# Refining a nanobody against a fission yeast EH domain

The nanobody studied here covers a patch of helices and an adjoining loop, where aromatic side chains lie beside acidic ones. This surface belongs to an EH domain of the uncharacterized calcium-binding protein C800.10c from Schizosaccharomyces pombe. None of these binders has been made or assayed, so all structures and binding effects are predictions.

Target sequence: DLTSFCQLFSNVDKAHKGYVSGSEAYSFFLASKLPEDVLAQIWDLSDTNSNGKLNIGEFCISLYLIKLKLSGKELPKVLPSSMLSSVAPL

Starting nanobody: EVQLLESGGGLVQPGGSLRLSCAASGFTISSGIMSWVRQAPGKGPEWVSGINKYGGKRYYADSVKGRFTISRDNSKNTLYLQMNSLRAEDTAVYYCAKDKHKFIPELPDYRGQGTLVTVSS

In silico complex, binder last:
């Protein structure tokens, strides 16, 4: 649910910077209880700007990928263009 | 025992270039994310660049993207930062760092002694 993911972003980005750092996102990533290597893949896929932080769209992608993996599905090797389009207005 | 030793800093004119090196011992630099962090006088630390476990994903702060290049040489257990088109605002002590979380670029707790870069303007 993209709307609920975006609301979580506001809770983590309390300073309203427009992005969250790795340390700000870290507890959400660890709370999933996914293996460290899986979380690294999710981060690498999600940080599409490769700048060491996640804007609201990238953060939403990361939570979706966490949810996907928790449901037992495989992570994509590259993000689908439809996923990138769905978060682009954000 | 984990040790990180930075070198290659110095005084450089705006527009100039420097190559920083970081020799690591006590661990293998390809075992996790390695980063460069800088701290300008009177400022808090700023994450600059990172390179993932496999070397295929390289991360840069927006302030340095296009000017700095992170790399490593696993055979020498050494991390590098090539800094081009230097500006006065790049003046800082630069630290090589081992990320504490191992999979997410961030401000690390473990770092070397640093190497001073001064860009005169």
């Amino acid at each position: 649910d993209l709307t609920s993911f975006c609301q979580l972003f506001s809770n983590v980005d309390k300073a309203h910077k427009g992005y969250v750092s790795g340390s700000e996102a870290y507890s959400f990533f660890l709370a999933s209880k996914l293996p460290e290597d899986v979380l690294a893949q999710i981060w690498d896929l999600s940080d599409t700007n490769s700048n060491g932080k996640l804007n609201i769209g990238e953060f939403c992608i990361s939570l979706y990928l966490i949810k996907l993996k928790l449901s037992g599905k495989e992570l994509p090797k590259v993000l689908p263009s439809s996923m990138l389009s769905s978060v682009a207005p954000l | 025992e984990v040790q990180l030793l930075e070198s290659g800093g110095g005084l450089v004119q705006p527009g100039g270039s420097l190559r920083l090196s970081c020799a690591a011992s006590g661990f293998t630099i390809s075992s996790g994310i390695m980063s460069w962090v800088r701290q300008a006088p009177g400022k808090g630390p700023e994450w600059v660049s990172g390179i993932n476990k496999y070397g295929g994903k390289r991360y840069y702060a927006d302030s340095v993207k296009g000017r700095f290049t992170i790399s490593r040489d696993n055979s020498k257990n050494t991390l590098y930062l090539q800094m081009n088109s230097l500006r006065a605002e790049d003046t800082a002590v630069y630290y090589c760092a081992k990320d504490k979380h191992k999979f997410i670029p961030e401000l690390p707790d473990y770092r070397g002694q640093g190497t001073l870069v001064t860009v005169s303007s």

Numbering runs sequentially along each chain, without an antibody scheme, and residues are the binder's unless labeled as the target's. Each candidate applies several swaps to the running best, initially the starting nanobody, and is compared with it.

## CDR2 and CDR3 around target W43

The first candidate combines Y59→N and E106→T. In CDR2, Y59 rests against target W43, D47 and S50 and hydrogen-bonds to target D44; in CDR3, E106 grazes target G22 and S23. The pair is predicted to bind more weakly. No reliable placement emerges, possibly because asparagine cannot cover the surface the ring does.

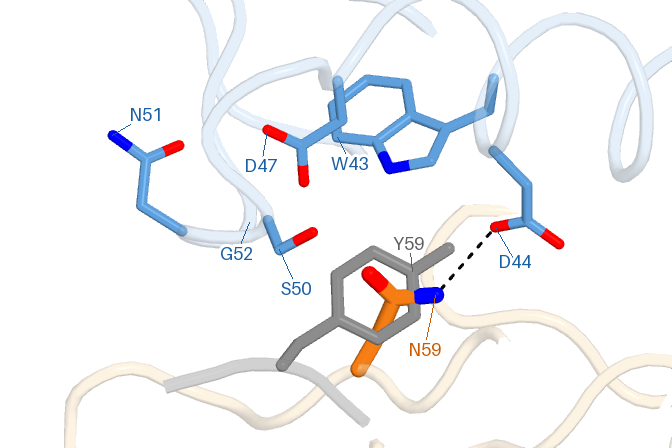
Y59→N near target W43, D44, D47 and S50, with the old side chain gray, the new one orange and target residues blue. These views use one predicted model apiece and draw its polar contacts as dashes; a bond that most other predictions lack is treated as absent in the text.

Y59→W comes next with P105→T, changing two residues that touch target W43. This candidate ranks worse. Its binding mode is uncertain, leaving no contacts to explain why.

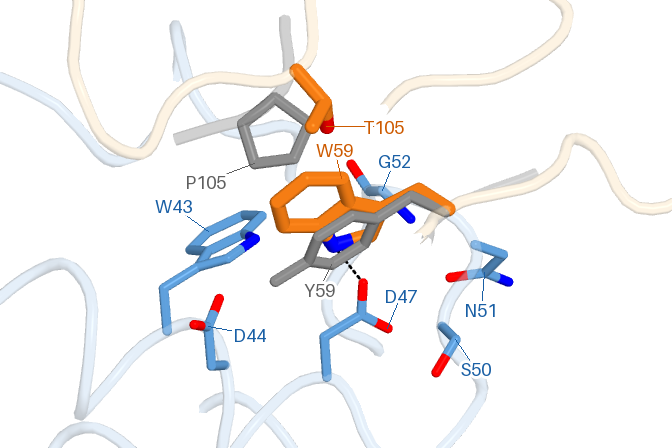
Y59→W and P105→T beside target W43, D44 and S50.

Within CDR3, K102→L replaces a lysine that skims target E36, and P105→F replaces the proline against target W43. The result is expected to be a stronger binder and becomes the running best. L102 lies against target E36 and D37, hydrogen-bonding to the former through its backbone, while F105 meets target W43 and G52. F103 now reaches that tryptophan too, so broader nonpolar packing is a plausible reason.

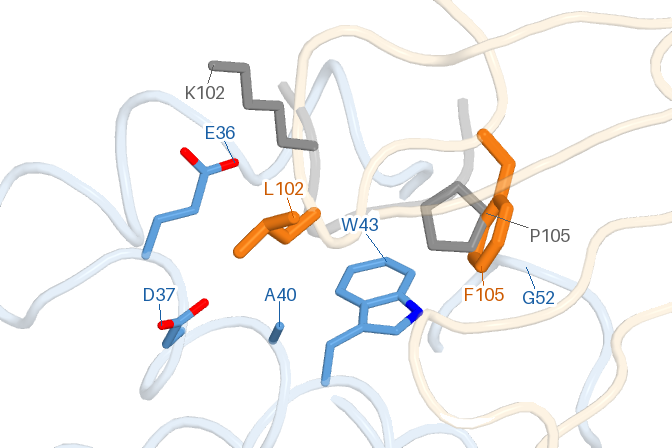
K102→L and P105→F with target E36, D37, W43 and G52.

Another candidate joins N52→Y, Y59→M and F105→Y. N52 and Y59 hydrogen-bond to target D44, and Y59 and F105 both contact target W43. The combination is computed to be highly unfavorable. It has no dependable pose, though crowding by tyrosine at 52 and loss of the hydroxyl at 59 could both contribute.

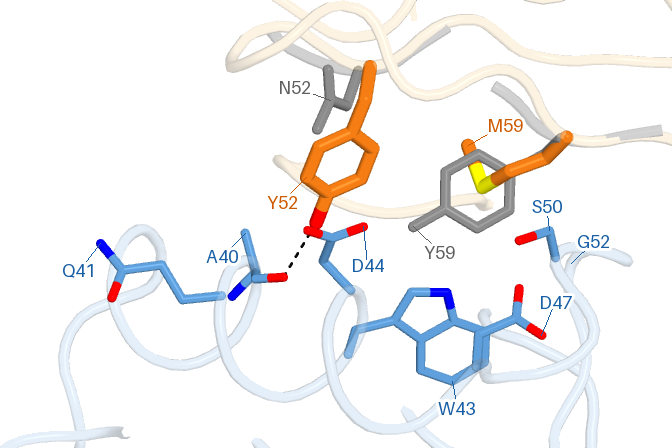
Y59→M and N52→Y near target A40, W43 and D44.

## CDR3 and the patch around target Y26

R58→T, F103→R and E106→H are tried together. R58 brushes target S50, E106 hydrogen-bonds to target S21 and S23, and F103 nestles among target Y26, F29, E36, L39, A40 and W43. Much weaker binding is predicted. The complex cannot be modelled with confidence, but a charge probably fits poorly in the mostly nonpolar surroundings of position 103.

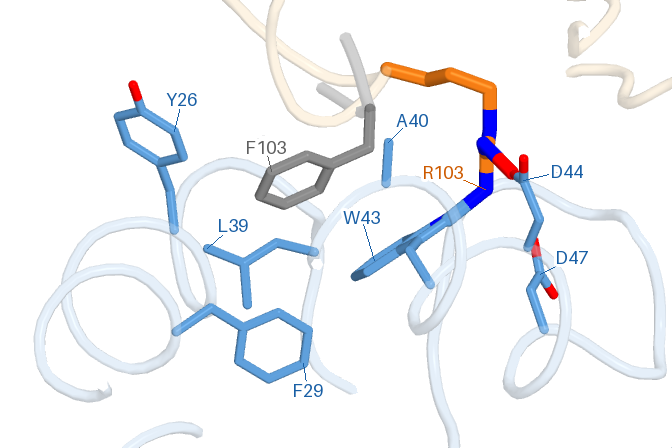
F103→R with target Y26, F29, L39 and W43.

F103→L changes the same ring, alongside H101→Y, where histidine hydrogen-bonds to target Y26 and E36. This candidate ranks far worse, with no convincing pose. Leucine may fill the patch less well than a flat ring, or tyrosine may fail to reproduce the histidine's bonds.

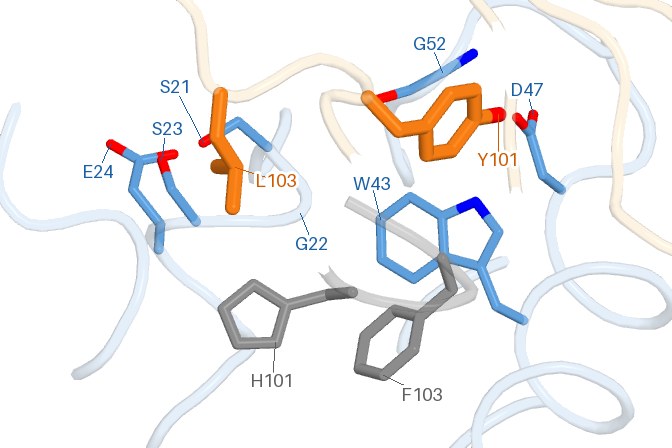
F103→L and H101→Y, overlaid on the earlier design's pose, with target G22, S23 and W43.

## The contacts with target D44 and S23

The next swaps are N52→S, G55→T and E106→G. N52 bonds to target D44, G55 has no stable contact, and E106 bonds to target S21 and S23. Together they are predicted to be advantageous, and all are carried forward. S52 keeps the hydrogen bond to target D44 and T55 adds another, while G106 gives up the serines. Small hydroxyl side chains suit a carboxylate, which may outweigh that loss.

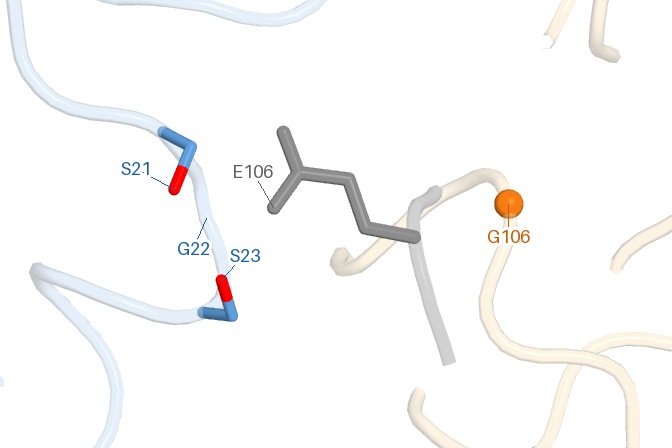
E106→G beside target S21, G22 and S23.

Y59→R alters the tyrosine spanning target W43, D44, D47 and S50, while F103→Y adds a hydroxyl to the ring against target Y26, F29, L39 and A40. A weaker binder is expected. R59 forms salt bridges with target D44 and D47, but the pose shifts, T55 loses its bond and Y103 leaves the nonpolar patch. New charge pairs apparently need not repay lost packing.

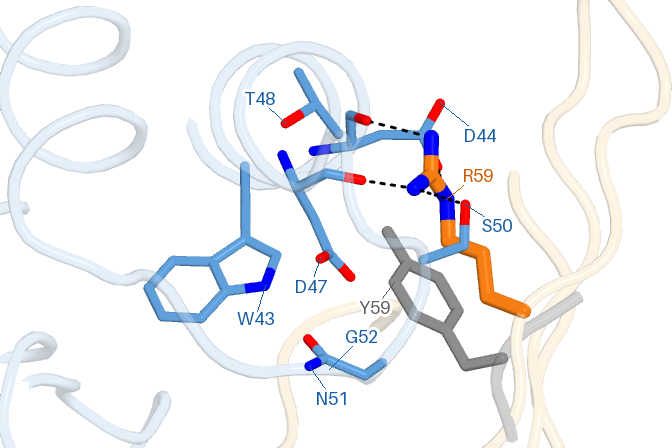
Y59→R among target W43, D44, D47 and S50.

## Around target D37 and A40

Y54→F changes a ring lying on target D37 and A40. With it come R58→T, at the fringe of target S50, and D109→E, at a position without lasting contact. The set is computed to be unfavorable. Contacts at all three positions are essentially unchanged and do not explain the result.

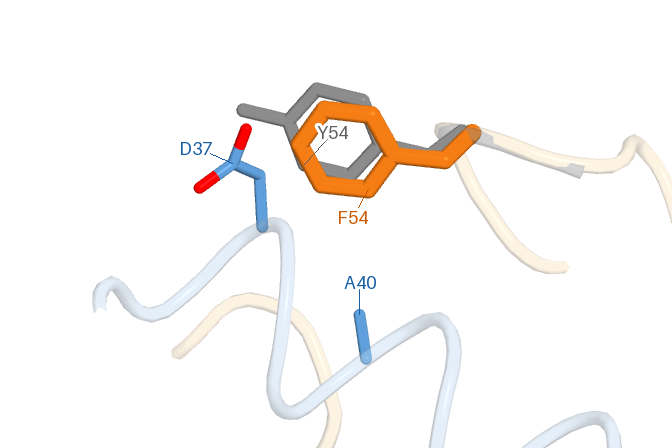
Y54→F next to target D37 and A40.

Y54→D removes that ring, accompanied by L102→W and I104→T; L102 touches target E36, and I104 touches target G22 and Y26. The candidate ranks worse. D54 makes no stable contact, perhaps repelled by target D37, and T104 only grazes target S23. W102 enters the nonpolar patch while F103 loses target F29, suggesting that the two rings compete.

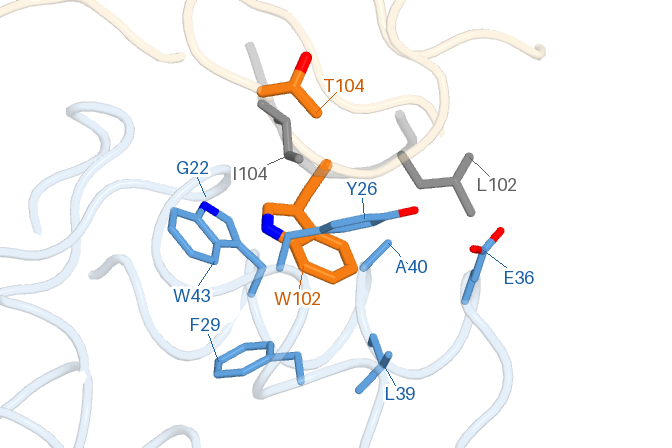
L102→W and I104→T with target Y26, F29, E36 and W43.

## From the target's S50 loop to its S23 helix

T55→Y and Y59→R replace two hydrogen-bond partners of target D44, and F103→L replaces the ring against target Y26 and F29. These swaps are predicted to be severely damaging. No trustworthy pose results, perhaps because both CDRs are disturbed at once.

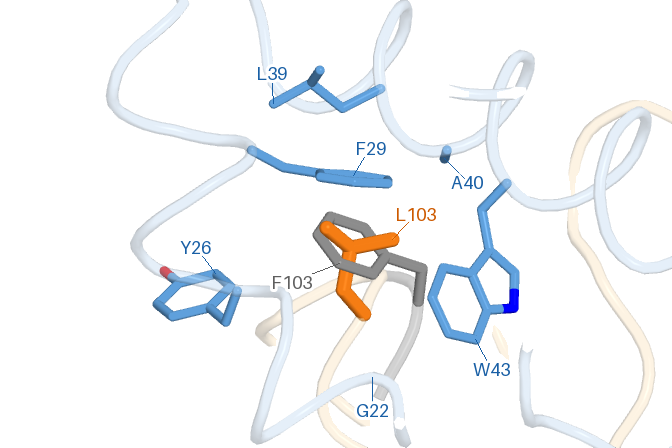
F103→L near target Y26, F29, L39 and A40.

K57→R is paired with I104→V. K57 hydrogen-bonds to target S50 and the backbone of target D44 and D47, while I104 sits on target G22 and Y26. The pair is predicted to bind more weakly. R57 keeps those bonds and V104 covers similar ground, so the contacts offer no clear cause.

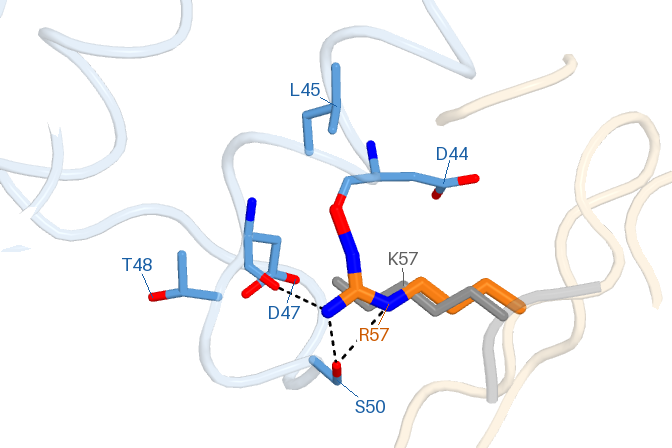
K57→R beside target D44, D47 and S50.

R58→T now appears with D99→E and L107→E. R58 lightly touches target S50, D99 has no regular partner on the target, and L107 leans on target S23. The outcome is computed to be favorable, making this the running best. E107 hydrogen-bonds to target S23, while T58 and E99 add no contacts. Elsewhere, Y54, L102 and F105 gain packing against target Q41, D37 and G52, respectively. A polar partner may suit the serine better than leucine does, although its contribution is not isolated.

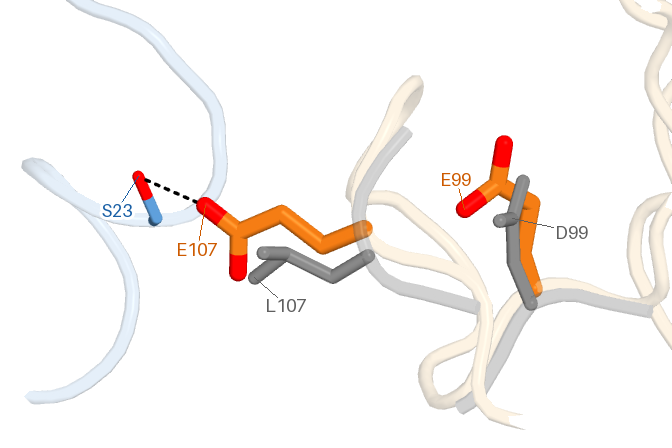
L107→E and D99→E with target S23.

I104→T and E107→Q change the isoleucine on target G22, S23 and Y26 and the glutamate bonded to target S23. This candidate is expected to be a weaker binder. T104 keeps the same neighbors, but Q107 disengages, and H101 and L102 lose hydrogen bonds. Loosening along CDR3 is a likely explanation.

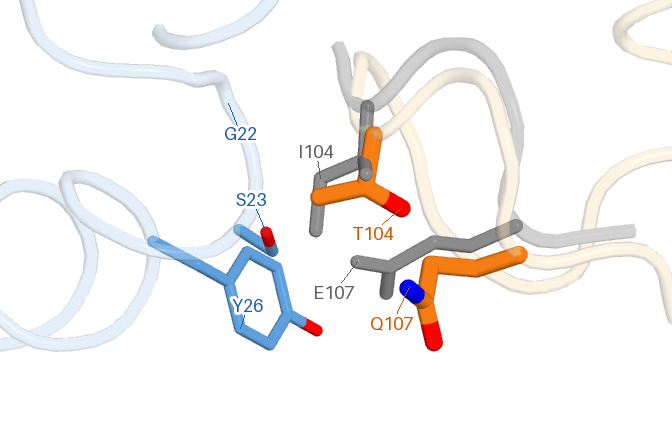
I104→T and E107→Q near target G22, S23 and Y26.

## The acidic helix and its neighbors

S52→H, K53→A and L102→H all face the target's acidic residues. S52 bonds to target D44, K53 forms a salt bridge with target D37, and L102 contacts target E36 and D37. The candidate ranks far worse. H52 retains its bond, but the salt bridge disappears and H102 makes only glancing contact. The cost may lie in releasing this end of the helix.

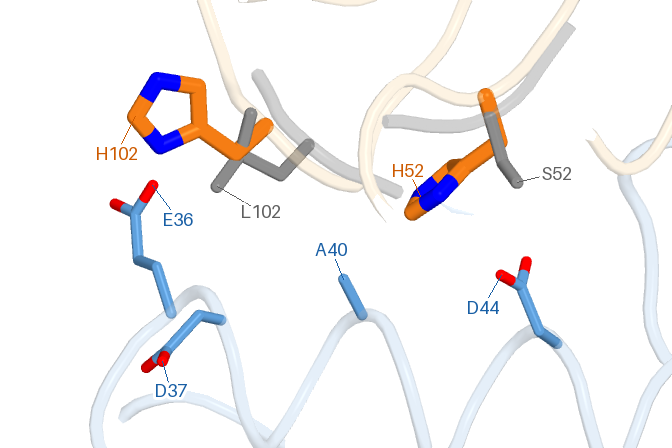
L102→H and S52→H with target E36, D37 and D44.

S52→T, H101→G and I104→V follow. S52 bonds to target D44, H101 both bonds to and rests against target Y26, and I104 covers target G22, S23 and Y26. The set is computed to be strongly unfavorable. Its placement is unresolved; glycine may hurt by removing the histidine's contacts and making the loop more flexible.

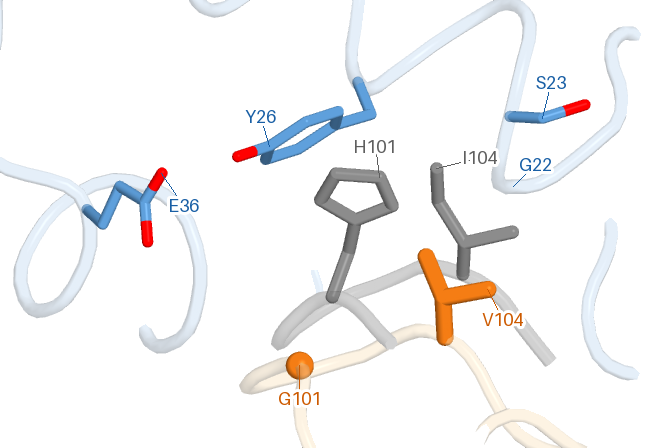
I104→V and H101→G near target G22, S23, Y26 and E36.

Another candidate carries T55→I, K57→R and I104→Y. T55 bonds to target D44, K57 to the backbone of target D44 and D47, and I104 lies across target G22, S23 and Y26. It is predicted to bind much more weakly. I55 bonds to target D44 through backbone, R57 gains a salt bridge there, and Y104 keeps the same neighbors. However, Y59 loses its hold on target W43 and D44, and framework W47 leaves target N51. The new interactions may displace more valuable ones.

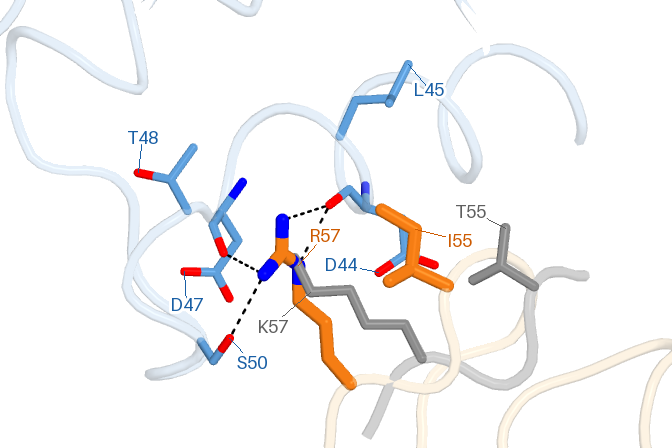
K57→R and T55→I beside target D44, L45, D47 and S50.

## The whole interface

The overall best design carries N52→S, G55→T, R58→T, D99→E, K102→L, P105→F, E106→G and L107→E. It ranks far better than the start, and its interface is predicted with moderate confidence.

Final sequence: EVQLLESGGGLVQPGGSLRLSCAASGFTISSGIMSWVRQAPGKGPEWVSGISKYTGKTYYADSVKGRFTISRDNSKNTLYLQMNSLRAEDTAVYYCAKEKHLFIFGEPDYRGQGTLVTVSS

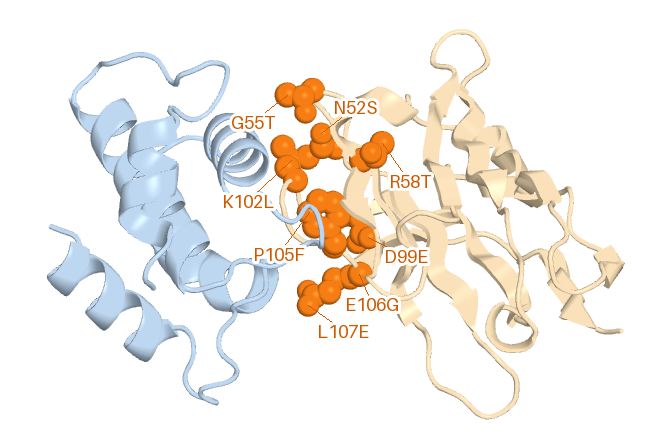
The final complex, with the target pale blue, the binder pale orange and side chains that differ from the start as orange spheres.

Because no swap is tried alone, preferences at single positions remain inferences. In CDR3, the predictions favor nonpolar packing: F103 among target Y26, F29 and L39, F105 on target W43, and L102 and I104 alongside. Polar partners border them, with H101 at target Y26 and E107 at target S23.

In CDR2, they favor hydroxyl groups from S52, T55 and Y59 around target D44, K53 and Y54 at target D37, and K57 against the target's backbone. Framework W47, Y60 and K65 hold the loop around target S50.

The predictions argue against replacing Y59, H101, F103 or I104, since every candidate that does so ranks worse, and against bulky residues at 52 and 55. Even on this acidic surface, they favor preserving the aromatic contacts over adding arginine salt bridges.